The binder covered a patch on a PGG domain-containing protein from Brassica, where helices and a short loop presented nonpolar side chains among serines, a glutamine and a lysine. It also reached the acidic end of the target chain. The binder itself was a helical minibinder of 92 residues. None of its versions was made or assayed; all structures and effects on binding are predictions.

Target sequence: MEAETDATKGQESKQQIRDEELFKAAESGNFLVFMSLSLQQLAKSISFRNKDGRSLLHVSASFGHSQIVKLLSSVDESKTVINSKDDEG

Starting binder sequence: SYAEEVKKFLFLLSTFADDEEAKRYRRIASSYFEQAKATSSSKEKLRLYKQIRKNVILARKAAEAAGDNLDPMFDGALKAINNRIAELEALQ

Backbone model:
């Protein structure tokens, strides 16, 4: 794993993955990047758009990455349930 | 959280595991998970989490035998389940 600049802006949570990284993963087919996200992060990512106005789903499909398409399609279908809070803990 | 890791794993099983045996174990684990959310008894939660663990392991095994690779997410779910079981055992 290449170290990114420590000068990242923000005291942002280290769990946030920039949408640029997700679009690169969708283009290259890096399924593991999407698997590193929580369900809630996956659900939020459905609404992300790149500079061309395309979604992660469209980019993944355009480059033929069927597993990412399947994941994102399933997340999109279920995002209301995914976004509900779980009180078990 | 442990509940979120279990929820994520069950979701990914429902999305990617087409094997009927894996689907059966997923449904059983999901039923125990819902029961664990519904009870306030730590003794009952402990029993239920042990059943979740058993069925998650069986679901993964069946899915992998059918050709699916669930390794990236299985260890997280198992670790979360084991941590919750340890918490509940400490309450007994």
């Amino acid at each position: 794993m290449e170290a990114e600049t420590d000068a990242t802006k923000g005291q942002e949570s280290k769990q946030q993955i920039r949408d640029e990284e997700l679009f690169k993963a969708a283009e290259s087919g890096n399924f593991l990047v999407f698997m590193s996200l929580s369900l809630q992060q996956l659900a939020k990512s459905i609404s992300f758009r790149n500079k061309d106005g395309r979604s992660l789903l469209h980019v993944s499909a355009s480059f033929g990455h069927s597993q990412i398409v399947k994941l994102l399609s399933s997340v999109d279908e279920s995002k209301t349930v995914i976004n509900s809070k779980d009180d078990e803990g | 959280s442990y509940a979120e890791e279990v929820k994520k794993f069950l979701f990914l099983l429902s999305t990617f595991a087409d094997d009927e045996e894996a689907k059966r174990y997923r449904r059983i684990a999901s039923s125990y998970f819902e029961q664990a959310k519904a009870t306030s008894s730590s003794k009952e939660k402990l029993r239920l989490y042990k059943q979740i663990r058993k069925n998650v392991i069986l679901a993964r095994k069946a899915a992998e035998a059918a050709g699916d690779n669930l390794d990236p997410m299985f260890d997280g779910a198992l670790k979360a389940i084991n941590n919750r079981i340890a918490e509940l055992e400490a309450l007994q």

Each variant was compared with the reference, the best design up to that point. Residues below belong to the binder unless assigned to the target.

The first variant combined Glu4Gln, Phe9Tyr and Leu12Met in helix 1, and its predicted affinity was higher. Leu12 had rested against target Met35, whereas the longer, flexible methionine reached target Leu71 as well. Gln4 removed a negative charge near target Asp86, and Tyr9 grazed target Met35. Elsewhere, Lys8 gained contact with target Ser38, and Pro72 with target Met35. Fuller packing and reduced repulsion may both have helped, and all three substitutions entered the reference.

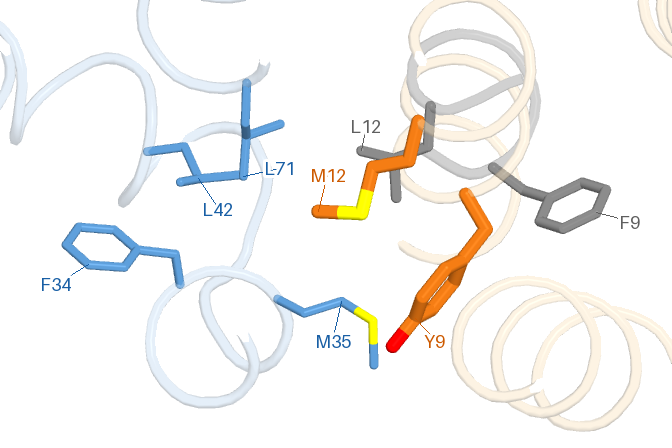
Leu12Met and Phe9Tyr near target Met35 and Leu71, with old side chains gray, new ones orange and target residues blue. In every panel, a dashed line is a polar contact in that particular model; the text follows the consensus of the predictions, so the two can differ.

Lys7Ile, Asp18Phe and Lys45Tyr together were predicted to impair binding. Ile7 only brushed target Leu39, against which the lysine had packed, and Phe18, in a loop, made no lasting contact. In helix 3, Tyr45 gave up a salt bridge to target Glu88. Thr15 also lost its backbone hydrogen bond to target Lys70, so the added nonpolar groups apparently offered little to offset these losses.

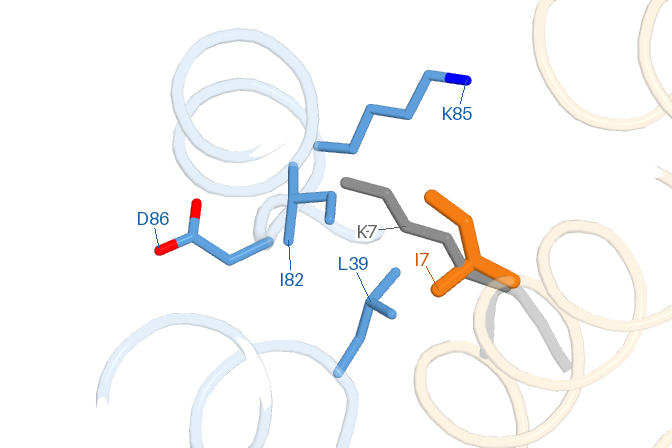
Lys7Ile beside target Leu39, Ile82, Lys85 and Asp86.

A variant carrying Tyr9Phe, Phe16Tyr and Met73Ile gave a predicted loss. Phe16, in helix 1, had nestled among target Phe31, Gln67, Lys70 and Leu71; tyrosine stayed there and hydrogen-bonded to the target backbone at Gln67 and Leu71. Residue 73, in helix 4, shifted from target Phe31 to Met35, while residues 9 and 12 lost touch with that methionine. The new hydrogen bonds may not have repaid the disturbed packing.

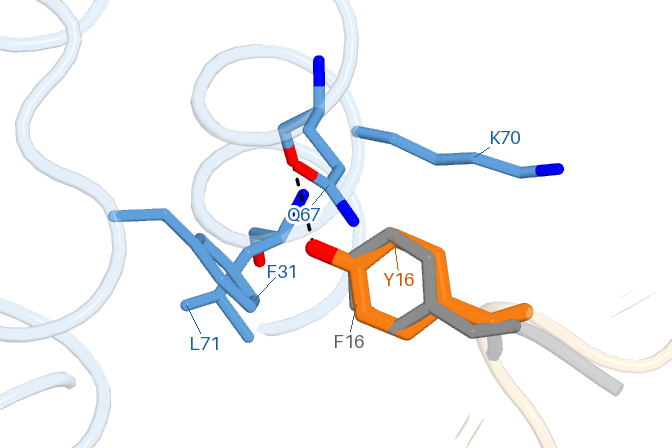
Phe16Tyr among target Phe31, Gln67, Lys70 and Leu71.

With Lys7Ile, Phe11Met and Met73Glu, predicted affinity was far lower. In the reference, Phe11 extended from helix 1 to target Leu39, Ser74, Val75 and Ser78, and Met73 lay against target Phe31. The variant could not be placed reliably, so its contacts were unknown. Removing a broad ring and putting a charge beside a nonpolar group were both plausible costs.

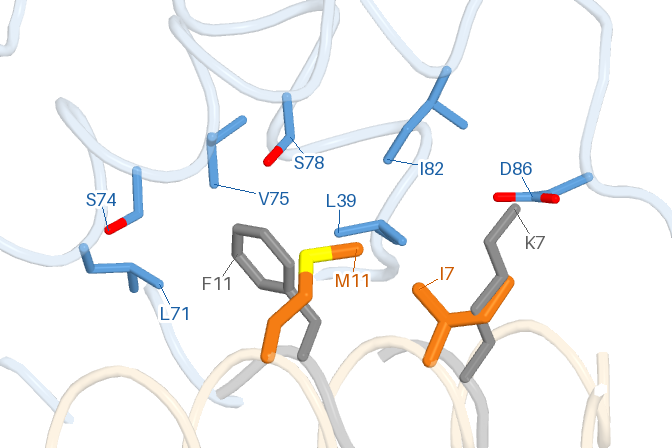
Phe11Met and Lys7Ile overlaid on the reference pose, near target Leu39, Ser74 and Val75.

The combination of Ala3Tyr, Lys7Gln, Tyr9Ala and Phe16Met was predicted to be strongly deleterious. Tyr3 gained a hydrogen bond to target Asp86, and Gln7 kept contact with target Leu39. Met16, however, reached only target Phe31 and Gln67, letting go of target Lys70 and Leu71, while Ala9 and Pro72 no longer met target Met35. Thinner coverage of this patch probably outweighed the added bond.

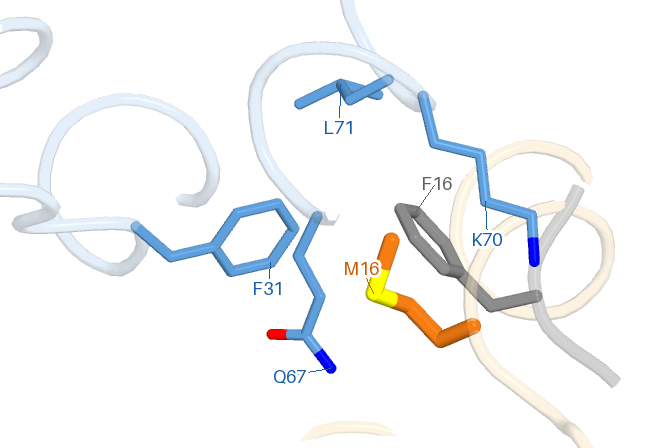
Phe16Met with target Phe31, Gln67, Lys70 and Leu71.

Ala3Arg, Phe11Tyr, Met12Val and Thr15Gln, all in helix 1, produced a large predicted loss. No dependable model of the complex emerged. Valine may have been too short to span target Met35 and Leu71 as Met12 had, and tyrosine brought a hydroxyl to a partly nonpolar site, but the individual effects could not be separated.

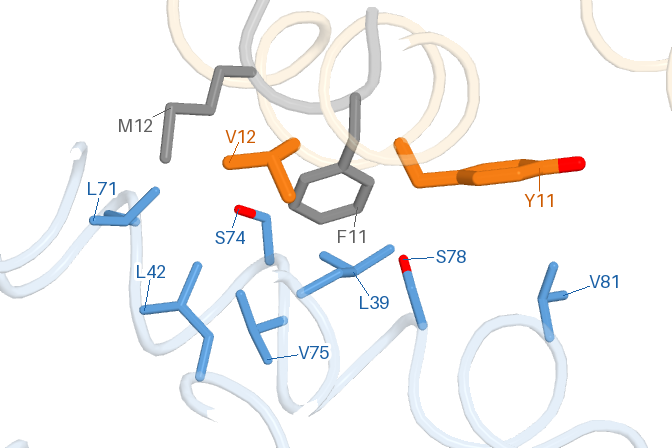
Phe11Tyr and Met12Val near target Leu39, Leu71 and Val75.

Introducing Lys7His, Thr15Trp and Lys37Thr was predicted to impair binding severely. Thr15 had fitted against target Lys70 and Ser74. Tryptophan kept the backbone hydrogen bond to the lysine but lost the packing against it, along with the hydrogen bond to the serine, suggesting a site suited to a compact residue. In helix 2, Thr37 lost contact with target Glu88, although Glu34 formed a salt bridge with target Lys85.

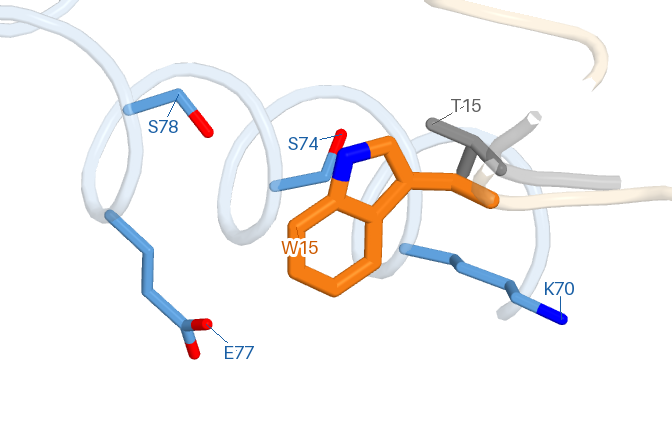
Thr15Trp beside target Lys70, Ser74, Glu77 and Ser78.

For Phe16Asn, Lys37Asp and Lys45Ile, predicted affinity was much lower, and the binding geometry was uncertain. Small, polar asparagine was unlikely to replace the ring between target Phe31 and Leu71. The other substitutions removed positive charges that had faced target Glu88, and one put a potentially repulsive acid there.

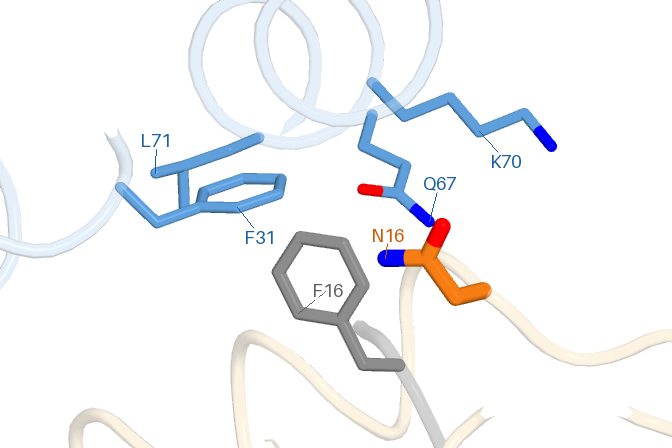
Phe16Asn among target Phe31, Gln67, Lys70 and Leu71.

Phe11Gln, Ala36Gly and Lys45Arg were jointly predicted to be highly deleterious. The model gave no trustworthy contacts to explain this. Arginine conserved the charge that had paired with target Glu88, so likelier causes were a polar amide facing target Leu39 and Val75, or a glycine loosening helix 2.

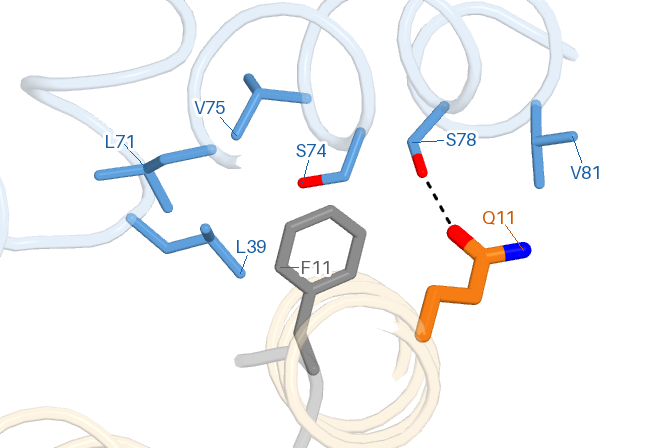
Phe11Gln near target Leu39, Ser74, Val75 and Ser78.

A variant with Lys8Leu, Phe16Leu, Lys37Gly and Lys45Tyr showed a large predicted loss, and its placement was unresolved. Lys8, in helix 1, had donated hydrogen bonds to the backbone of target Met35 and Leu37, which a leucine side chain cannot do. Leu16 remained nonpolar but offered less surface than the ring, and both lysines facing target Glu88 were gone.

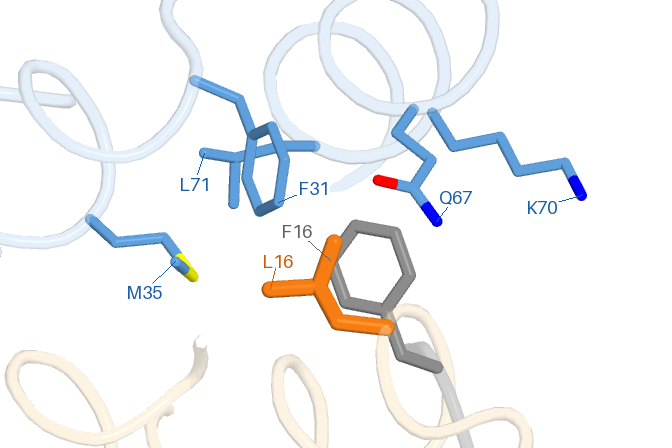
Phe16Leu with target Phe31, Met35, Lys70 and Leu71.

Glu34Leu, Tyr49His and Arg84Phe, in helices 2, 3 and 4, were predicted to be about neutral and were not retained. Residue 34 had no stable partner before or after. The hydrogen bond from Tyr49 and the salt bridge from Arg84, both to target Glu88, gave way to a His49 hydrogen bond to the backbone of target Gly89 and a glancing Phe84 contact there. These links to the target's acidic end thus appeared replaceable.

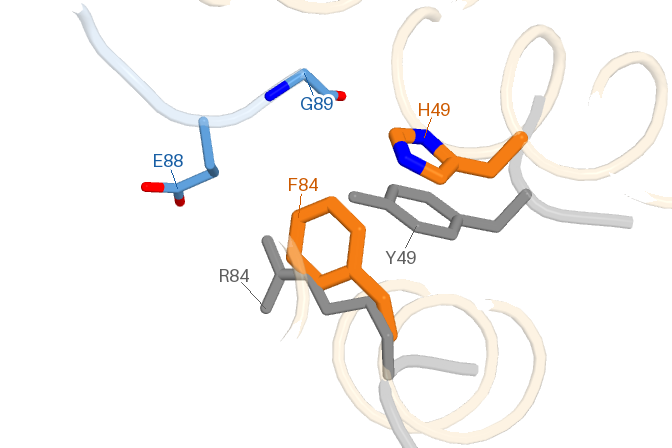
Tyr49His and Arg84Phe beside target Glu88 and Gly89.

Together, Thr15Val, Asp18Glu, Asp68Glu and Arg84Asn yielded a predicted gain. Asp18 had scarcely reached target Lys70, but glutamate, one methylene longer, formed a salt bridge with it. Valine, similar in shape to threonine, gave up the hydrogen bond to target Ser74 while preserving the packing and the backbone bond to target Lys70. Loop residue 68 still had no steady partner, and Asn84 lost the bridge to target Glu88. The new ion pair and easier burial of valine may explain the result. This variant became the reference.

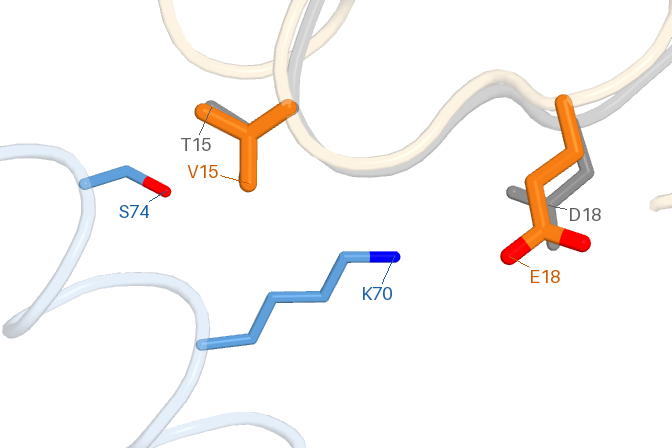
Thr15Val and Asp18Glu against target Lys70 and Ser74.

Gln4Val, Lys7Arg and Met73Leu left predicted affinity essentially unchanged. Val4, like the glutamine, did not engage the target. Arg7 kept its contact with target Leu39 and added one with target Lys85, while residue 73 traded target Phe31 for Met35. These positions seemed to allow some latitude, but the reference was kept.

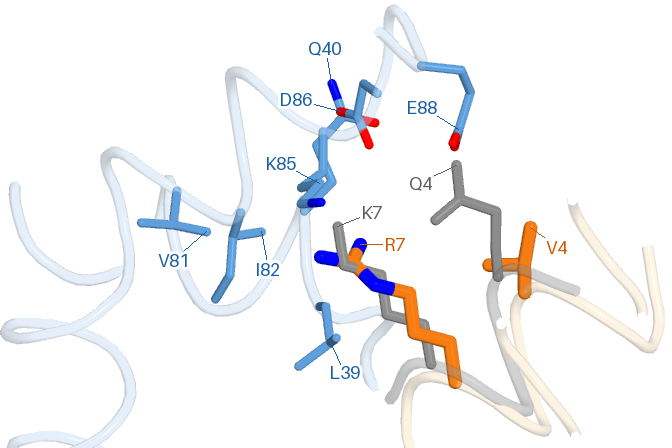
Lys7Arg and Gln4Val near target Leu39, Lys85 and Asp86.

When Lys8Ser, Phe11Asn, Phe33Thr and Lys37Tyr were combined, predicted affinity was far lower, with no reliable bound arrangement. Residues 33 and 37 had no persistent target contacts in the reference. The likelier costs were losing the reach of Lys8 to the target backbone and the nonpolar bulk of Phe11, though an effect on the binder's fold remained possible.

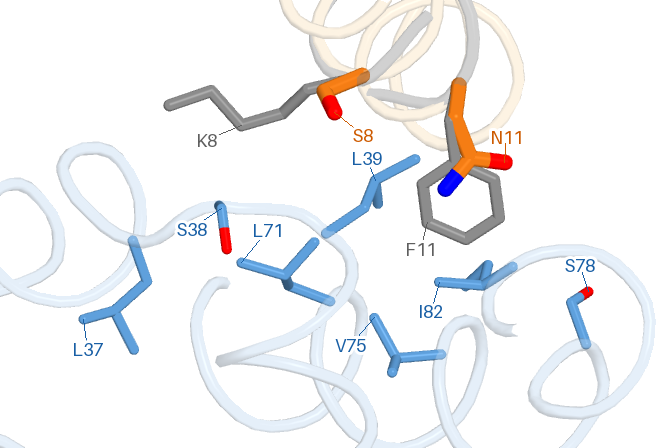
Lys8Ser and Phe11Asn overlaid on the reference pose, near target Leu37, Ser38, Leu39 and Val75.

The set Phe11Val, Phe16Arg and Glu18Arg was predicted to impair binding greatly. Its contacts could not be established, but it removed both interface phenylalanines from helix 1. It also reversed the charge facing target Lys70, presumably turning attraction into repulsion.

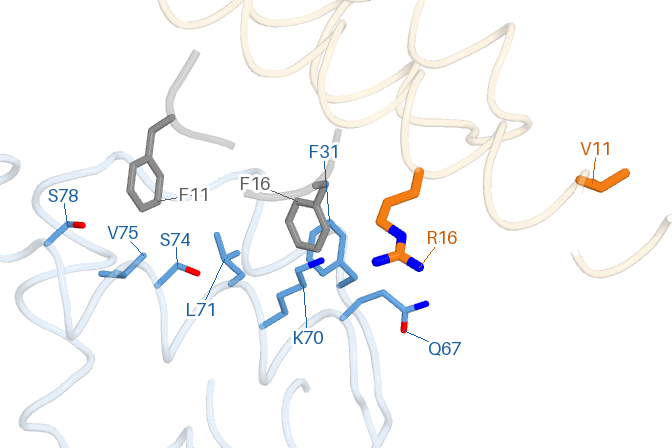
Phe11Val and Phe16Arg overlaid on the reference pose, with target Phe31, Lys70, Leu71 and Val75.

Phe11Leu, Val15Gln, Lys37Asn and Met73Phe brought a large predicted loss, and the complex was too uncertain to interpret directly. Leucine may have underfilled the site around target Leu39 and Val75, while glutamine may have been too long where valine had met target Lys70 and Ser74.

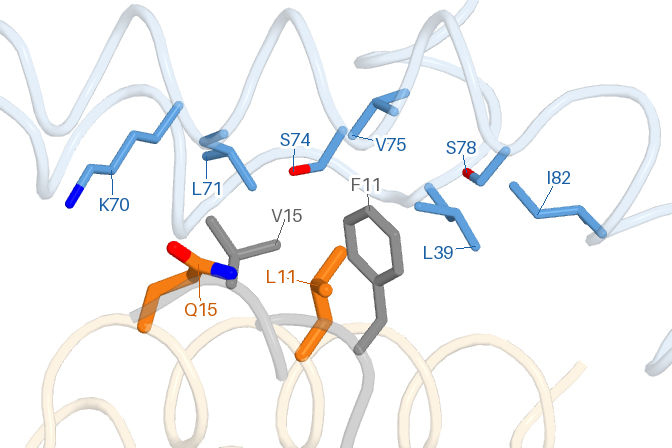
Phe11Leu and Val15Gln near target Leu39, Lys70, Ser74 and Val75.

The best design overall therefore carried Glu4Gln, Phe9Tyr, Leu12Met, Thr15Val, Asp18Glu, Asp68Glu and Arg84Asn. Its predicted affinity was far higher than that of the starting binder, and its interface was modelled with confidence.

Final binder sequence: SYAQEVKKYLFMLSVFAEDEEAKRYRRIASSYFEQAKATSSSKEKLRLYKQIRKNVILARKAAEAAGENLDPMFDGALKAINNNIAELEALQ

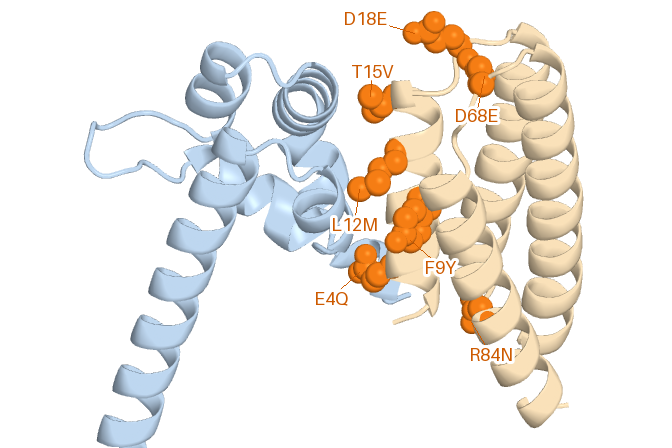
The final complex, with the target pale blue, the binder pale orange and side chains that differ from the start as orange spheres.

The predictions favored an interface carried by helix 1, with Phe11 against target Leu39 and Val75, Phe16 against target Phe31 and Leu71, and a long nonpolar residue, Met12, spanning target Met35 and Leu71. Position 15 suited a compact, branched side chain. Lys8 supplied hydrogen bonds to the target backbone, and Glu18 an acid long enough to pair with target Lys70. Lys7, Tyr9, Pro72 and Met73 completed the packing, with no steady contact to the target's acidic end.

The predictions argued against bulky residues at 15, loss of the donor at 8, and like charges facing each other. Above all, they favored keeping both phenylalanines: every variant that replaced either had lower predicted affinity, although each also carried other substitutions.